Designing a nanobody against excinuclease ABC subunit C

Target, excinuclease ABC subunit C from Bacteroidota (possibly a single domain): MEIGVYILYCRNERFYVGSTNDLERRIFSHQNGYVKATKNILPIKLVAFIPCSDLKSARQFEYKIKKMKSRKYTEQLVLEYAV

Starting nanobody, numbered sequentially like the target: QVQLVESGGGLVQAGDSLRLSCAASGRLFSIFSYGWFRQALGKEREFVAVIIGLGGSTYYTDSVKGRFTISRDNAKNTVYLQMNSLKPEDTAVYYCARANWYEGSSSLEESEVDYWGQGTQVTVSS

Predicted starting complex, target first:
């Protein structure tokens, strides 16, 4: 299982930032429209993944990214952690 | 950076079988979709087969249905194309492709491919 922060690029050309303790299950949920935040903006692409040691660390980093409210900062993370 | 390395091509006779392999580097192999395209001499590259990440659905171009099987081994980070009952018209360079594709589309477009392999030649003589 992969634990960390993931970044999606969505049909509306915006990034979605999330955290998870099981990346495969979480991406499957997004793809199948089970996640309210992204179900109306499919298709989504996984563009970055930032591994974390545990879910708490992942949630903290997700919060930091969202608090920045900066597309430029998110784009830098995508370049650094591209999948 | 992801690298895709094909192997298993060669010269065979009509009716023979070949298995192509595509070794993918990088993380998160099981999440992505992988496909095969082929390009015959003087022709445009065309879609052959795709295996969708997370769910594993497979789709094929009509001319190979029933003869070719795409599969993958997540433990080895490898995609396969089993090609049975080969015909001279299957002669082409075969390319492995990765797509960041999560909708379950029935085919793979070149515009959706983010990484290509170098290609491996398959030649089928009559």

All structures here are predicted, and every effect on binding is computed from them rather than measured.

Round 1. As a result of changing N to G at binder position 100, in CDR3, much predicted affinity is lost. N100 rests against target K45 and L46 and hydrogen-bonds to the backbone of L46. Glycine has no side chain and makes a loop more flexible, so the edit may remove an anchor on this target strand. The variant has no reliable pose with which to check this. The starting design remains the incumbent.

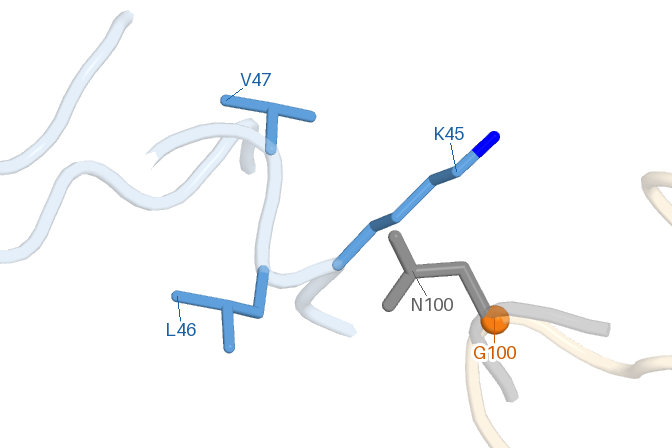
N to G at binder position 100, with the old side chain in gray, the new residue in orange, and target K45, L46 and V47 in blue. Here and below, any dashes link polar atoms that lie close in one sampled model; a bond that most other predictions lack is treated as absent in the text.

Round 2. The edit S to H at position 30, in CDR1, is annotated as affinity-enhancing in the prediction. Serine hydrogen-bonds to target E24, whereas the longer histidine lies against E24 and hydrogen-bonds to target E2. A polar ring that can donate hydrogen bonds plausibly suits this acidic spot. Nearby, binder R27 gains bonds to the backbone of target Y81 and A82, while binder I31 loses contact with target L23 and L46. The variant becomes the incumbent.

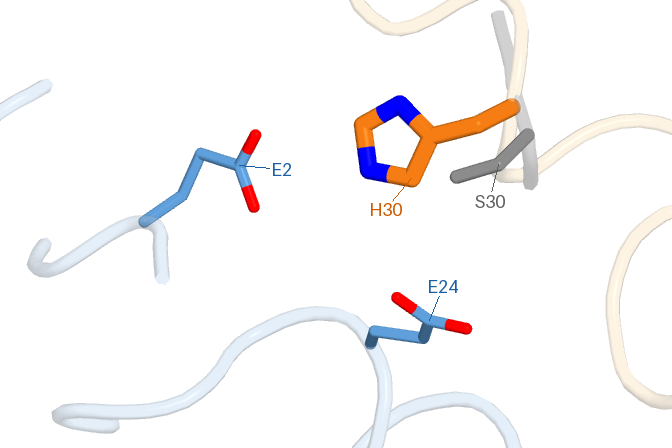
S to H at binder position 30, with target E2 and E24.

Round 3. With W to L at position 101, in CDR3, affinity is estimated to be higher than the incumbent's. Tryptophan lies against target Q31, L42 and P43. Leucine sits instead against target I27, I44, K45 and L46, and its backbone hydrogen-bonds to Q31. The smaller, branched side chain seems to enter a largely nonpolar site between helix and strand that the broad ring does not. Binder R98 also gains a bond to the backbone of target V83, and binder E103 meets Q31. L101 joins H30 in the incumbent.

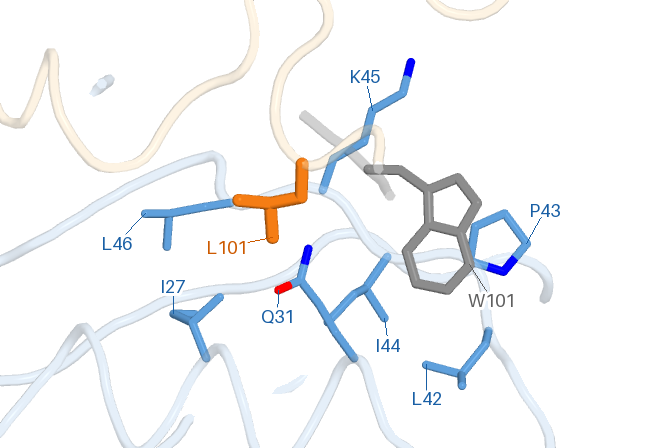
W to L at binder position 101, with target I27, Q31 and L42 through L46.

Round 4. It seems from the prediction that the variant with Y to M at position 34, in CDR1, binds about as strongly as the incumbent. Neither side chain makes lasting contact with the target, which probably explains why exchanging an aromatic ring for a flexible chain matters so little. The incumbent keeps Y34.

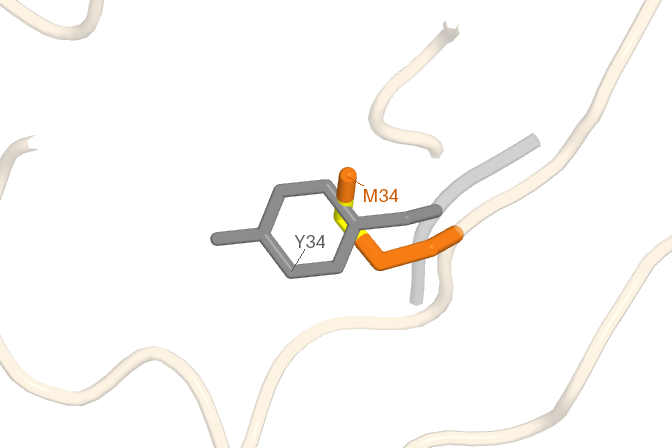
Y to M at binder position 34, with no target residue near enough to draw.

Round 5. With R to G at position 27, in CDR1, predicted binding goes down sharply. In the incumbent, R27 hydrogen-bonds to the backbone of target F49 and Y81. Arginine's long reach and hydrogen-bond donors suit exposed backbone carbonyls, and glycine offers no substitute. It makes no persistent contact, and binder H30 also loses a bond it makes to target E24 in the incumbent. R27 stays.

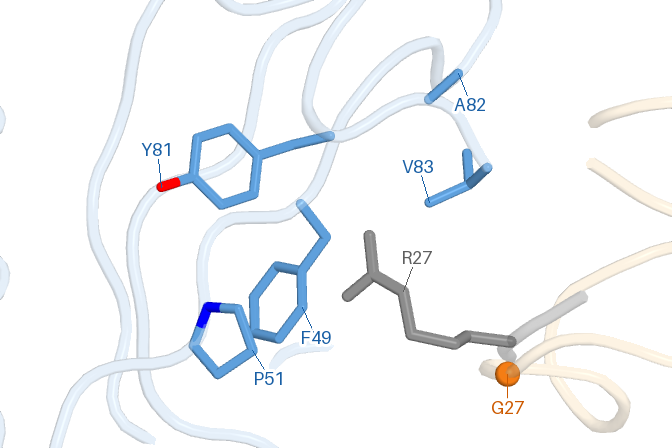
R to G at binder position 27, with target F49, P51, Y81, A82 and V83.

Round 6. Changing L to T at position 28, in CDR1, appears to impair modelled binding. Leucine nestles among target E2, L23, F49 and V83, a mostly hydrophobic patch with which the shorter, more polar threonine keeps no stable contact. Its neighbors may partly compensate, as binder F29 meets E2 and L23 and binder R27 meets V83. However, R27 loses its bond to the F49 backbone, and binder L54 parts from target E24. L28 stays.

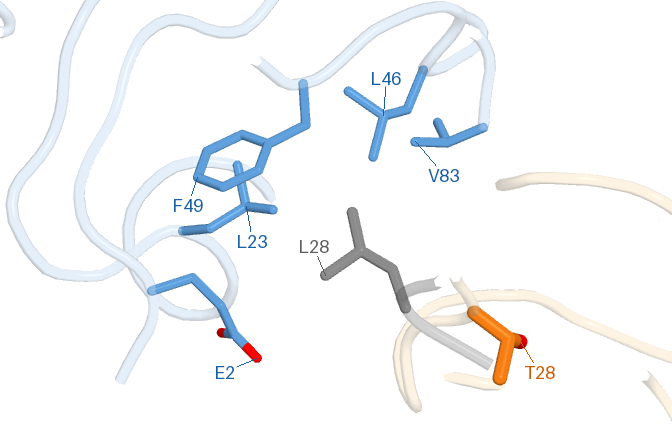
L to T at binder position 28, with target E2, L23, L46, F49 and V83.

Round 7. As a result of L to F at position 101, a great deal of predicted affinity is lost. Phenylalanine gives up leucine's contacts with target I27, I44, K45 and L46 and lies against Q31 and P43, much as tryptophan does. The bond from binder R98 to target V83 and the contact of binder E103 with Q31 also disappear. Both aromatic residues miss the leucine site, suggesting that shape matters here as well as hydrophobicity. The edit is dropped.

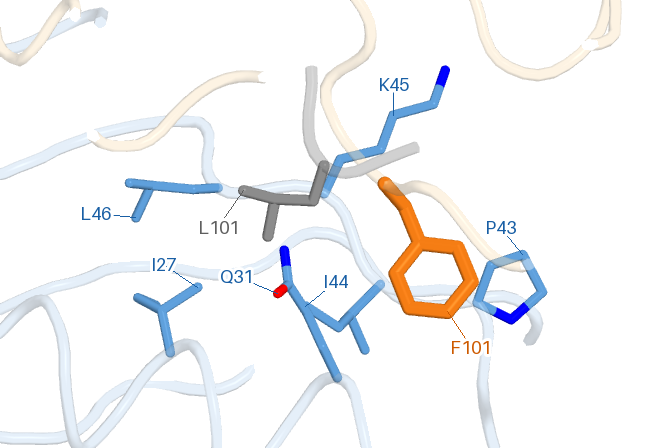
L to F at binder position 101, with target I27, Q31 and P43 through L46.

Round 8. The predicted annotation for L to W at position 28 is strongly affinity-reducing. Tryptophan touches the same target residues as leucine, E2, L23, F49 and V83, so its own contacts do not explain the result. Elsewhere, binder R27 loses its bonds to the backbone of target F49 and Y81, and binder R98 loses its bond to V83. The bulky ring may hold these arginines away from their partners. The incumbent is unchanged.

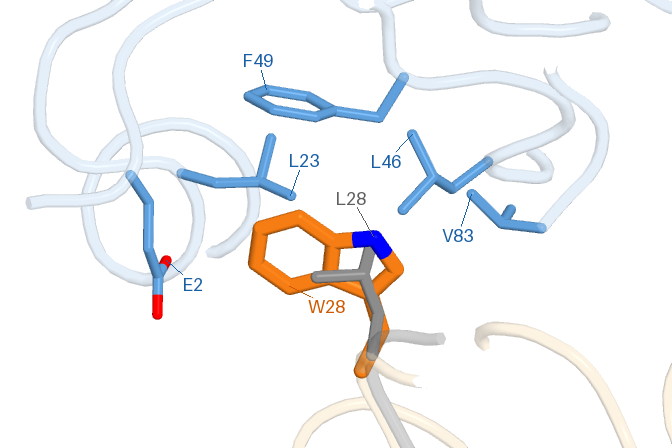
L to W at binder position 28, with target E2, L23, L46, F49 and V83.

Round 9. With F to L at position 32, in CDR1, affinity is estimated to be far lower than the incumbent's. The phenylalanine ring lies against target L46 and V83, while leucine holds on to neither. A new contact between binder E103 and target P43 does not make up for this. Leucine is also hydrophobic, so the ring's reach and flat surface are probably what count. F32 stays.

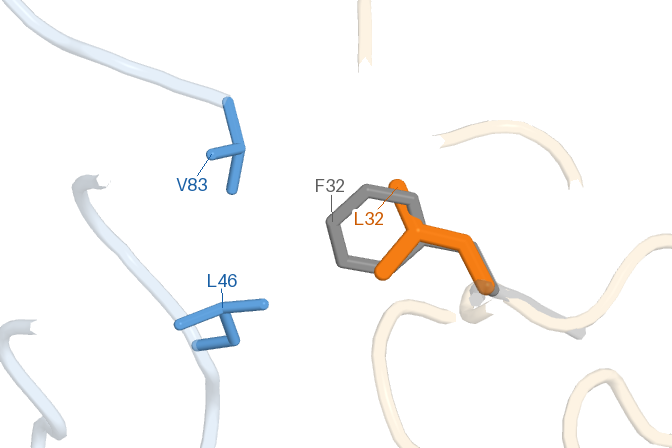
F to L at binder position 32, with target L46 and V83.

Round 10. It seems that the variant combining L to M at position 28 with L to E at position 101 binds far less strongly than the incumbent in the prediction. No dependable pose emerges. Methionine replaces a branched side chain beside target L23 and F49 with a more flexible one, and glutamate puts a charge where leucine meets target I27, I44 and L46. Burying a charge is generally costly, but the effects cannot be separated here. Neither edit is kept.

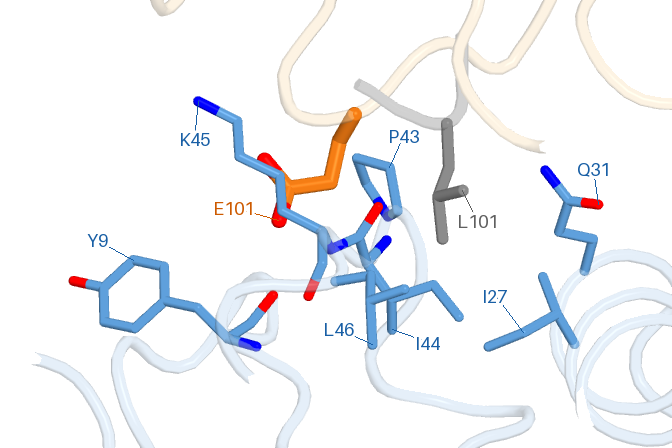
L to E at binder position 101, laid onto the incumbent's pose, with target Y9, I27, Q31 and P43 through L46.

Round 11. With H to F at position 30, computed binding falls steeply. In the incumbent, histidine hydrogen-bonds to target E2 and E24. Phenylalanine keeps a ring but, unlike histidine or serine, has no polar group to offer these carboxylates. This is a likely reason, although the variant's pose is too uncertain to show it. H30 stays.

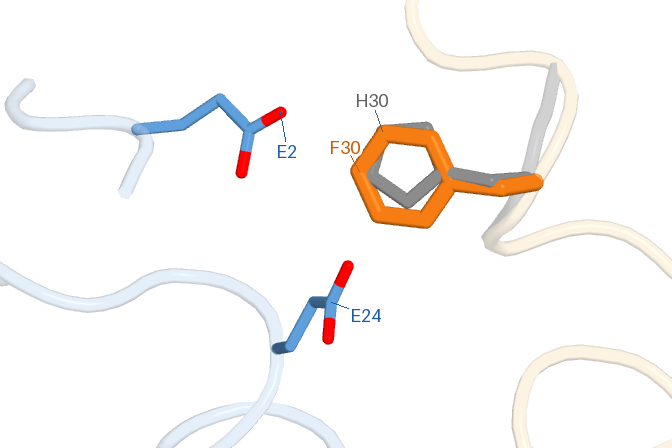
H to F at binder position 30, laid onto the incumbent's pose, with target E2 and E24.

Round 12. Together, H to S at position 30 and L to G at position 101 appear to impair predicted binding severely. Serine bonds to target E24 but not E2, and glycine only grazes target P43, I44 and K45. Binder R27 trades its bonds to the backbone of target F49 and Y81 for a salt bridge with E2, and binder I31 replaces F32 against target L46. Reversing round 2 and emptying the leucine site may both contribute. The pair is dropped.

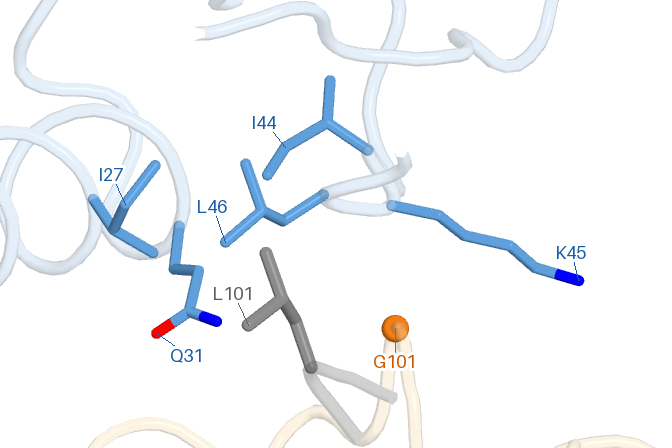
L to G at binder position 101, with target I27, Q31, I44, K45 and L46.

Round 13. As a result of L to F at position 28 with F to L at position 32, much modelled affinity is lost. The new phenylalanine keeps contact with target L23, F49 and V83 but not E2. The new leucine leaves target L46 and just brushes V83, and binder R27 loses its bond to the target Y81 backbone. The position 32 edit is already very costly alone in round 9, so this variant says little about phenylalanine at 28. Neither edit is carried forward.

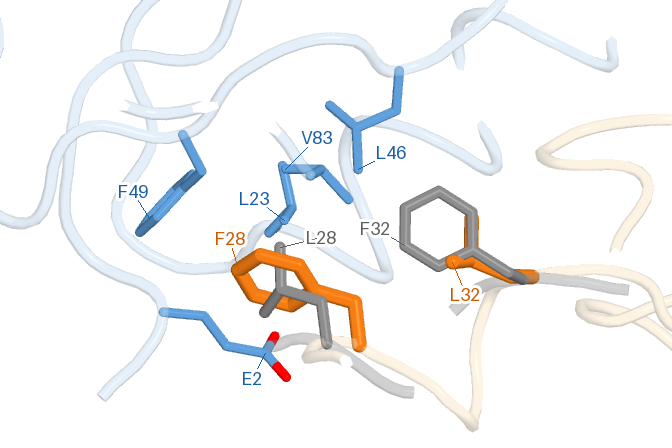
L to F at binder position 28 and F to L at 32, with target E2, L23, L46, F49 and V83.

Round 14. The pair L to N at position 28 and L to A at position 54, in CDR2, is annotated as strongly affinity-reducing in the prediction. Asparagine hydrogen-bonds to target E2 and still touches F49, but leaves L23 and V83. Alanine touches target F28 in place of E24 and I27. Binder H30 settles against E2, while binder R27, H30 and R98 lose their bonds to target F49, E24 and V83, respectively. Both edits remove nonpolar surface, and either could drive the loss. The incumbent stands.

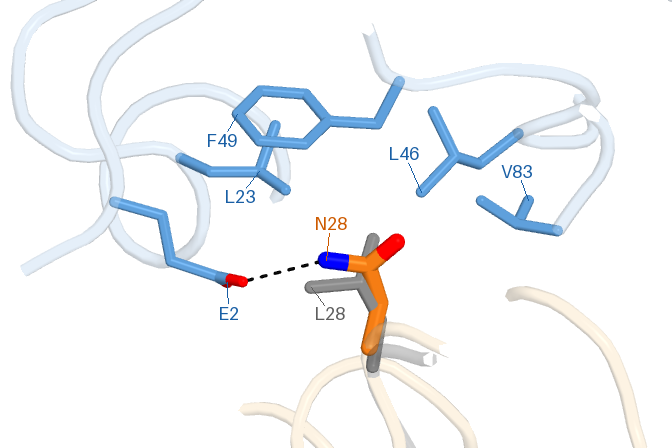
L to N at binder position 28, with target E2, L23, L46, F49 and V83.

Round 15. With N to D at position 100, affinity is estimated to be far below the incumbent's, and the pose cannot be trusted. Aspartate has nearly asparagine's shape, but it is charged and lacks the amide's hydrogen-bond donor. Like glycine, it may be unable to reproduce the bond to the target L46 backbone, and having target K45 nearby evidently does not rescue it. N100 stays.

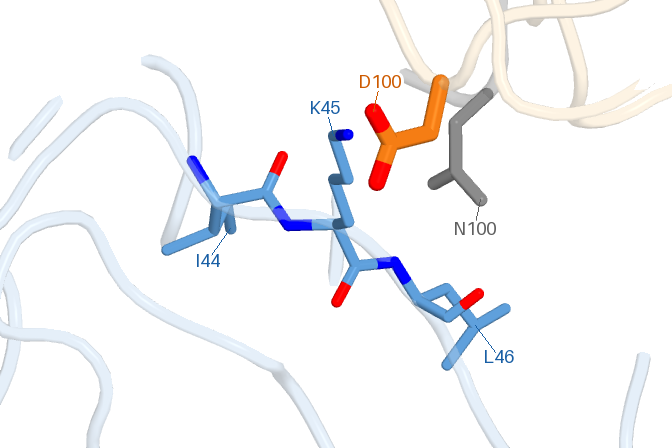
N to D at binder position 100, laid onto the incumbent's pose, with target I44, K45 and L46.

Round 16. It seems from the prediction that the variant with L to I at position 54 and Y to F at position 115, in CDR3, binds more strongly than the incumbent. Isoleucine keeps leucine's contacts with target E24 and I27 and adds F28 on the same helix. Y115 only skims target V83, and F115 makes no lasting contact. Binder H30 loses its contact and bond with E24. A closer fit along the helix is plausible, but neither edit is tested alone, so the gain belongs to the pair. Both enter the incumbent.

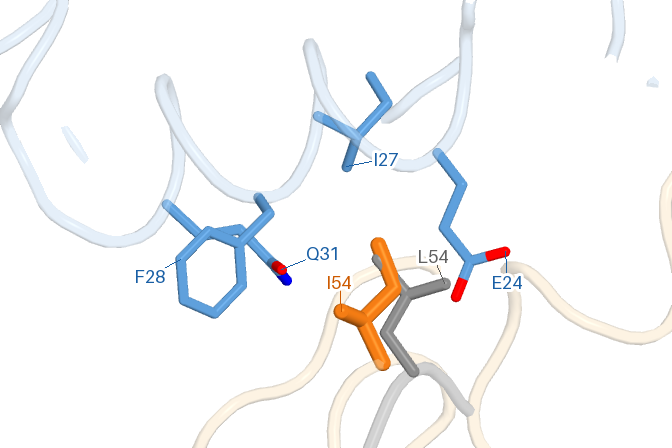
L to I at binder position 54, with target E24, I27, F28 and Q31.

Round 17. With L to S at position 101, predicted binding drops a long way. Serine makes only glancing contact with target P43, I44 and K45, losing leucine's hold on I27 and L46 and the backbone bond to Q31. It resembles glycine in round 12, but here the edit stands alone, supporting the idea that this site needs a nonpolar side chain large enough to fill it. L101 stays.

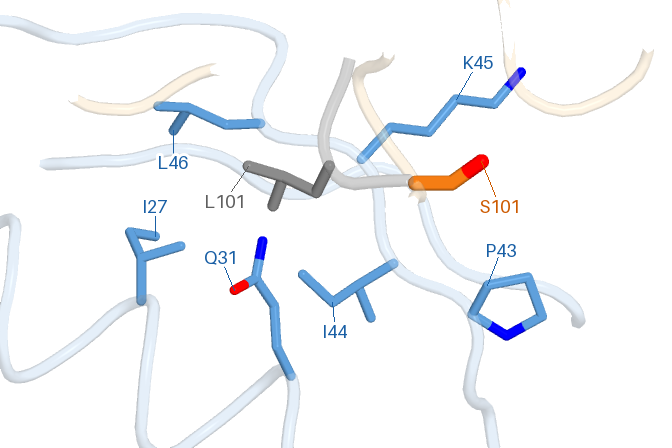
L to S at binder position 101, with target I27, Q31 and P43 through L46.

The best design overall is the variant from round 16, carrying S to H at position 30, L to I at 54, W to L at 101 and Y to F at 115. Its interface is modelled with confidence, and it is predicted to bind far better than the starting nanobody.

Final sequence: QVQLVESGGGLVQAGDSLRLSCAASGRLFHIFSYGWFRQALGKEREFVAVIIGIGGSTYYTDSVKGRFTISRDNAKNTVYLQMNSLKPEDTAVYYCARANLYEGSSSLEESEVDFWGQGTQVTVSS

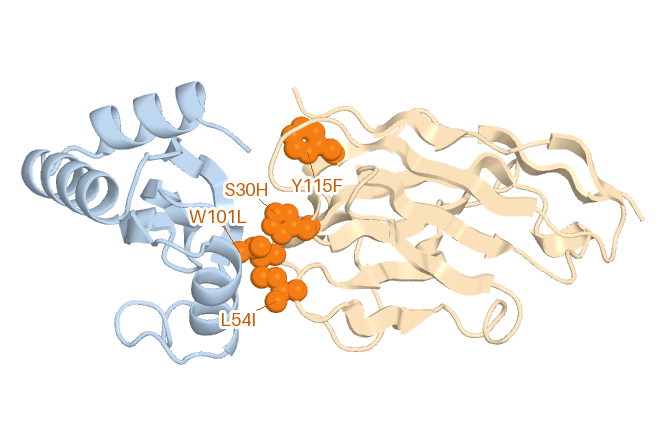
The whole final complex, with the target in pale blue, the binder in pale orange, and side chains that differ from the start as orange spheres.

Against this target, the predictions favor nonpolar side chains of well-matched size. Binder position 28 does best with leucine against target L23, F49 and V83, and position 32 with phenylalanine across target L46 and V83. Position 101 prefers leucine among target I27, I44, K45 and L46. Isoleucine at 54 fits the helix at target E24, I27 and F28, though its benefit is seen only together with F115.

Around these, the predictions favor hydrogen bonds, many to the target's backbone. Binder R27 reaches target F49, Y81 and A82, and binder N100 holds target L46. Binder R98, itself never edited, bonds to target V83, and histidine at binder position 30 pairs with target E2. Position 34 tolerates methionine without gain. The changes to avoid are glycine at 27 or 100, aspartate at 100, phenylalanine at 30, leucine at 32, a short polar residue or tryptophan at 28, and an aromatic or very small residue at 101.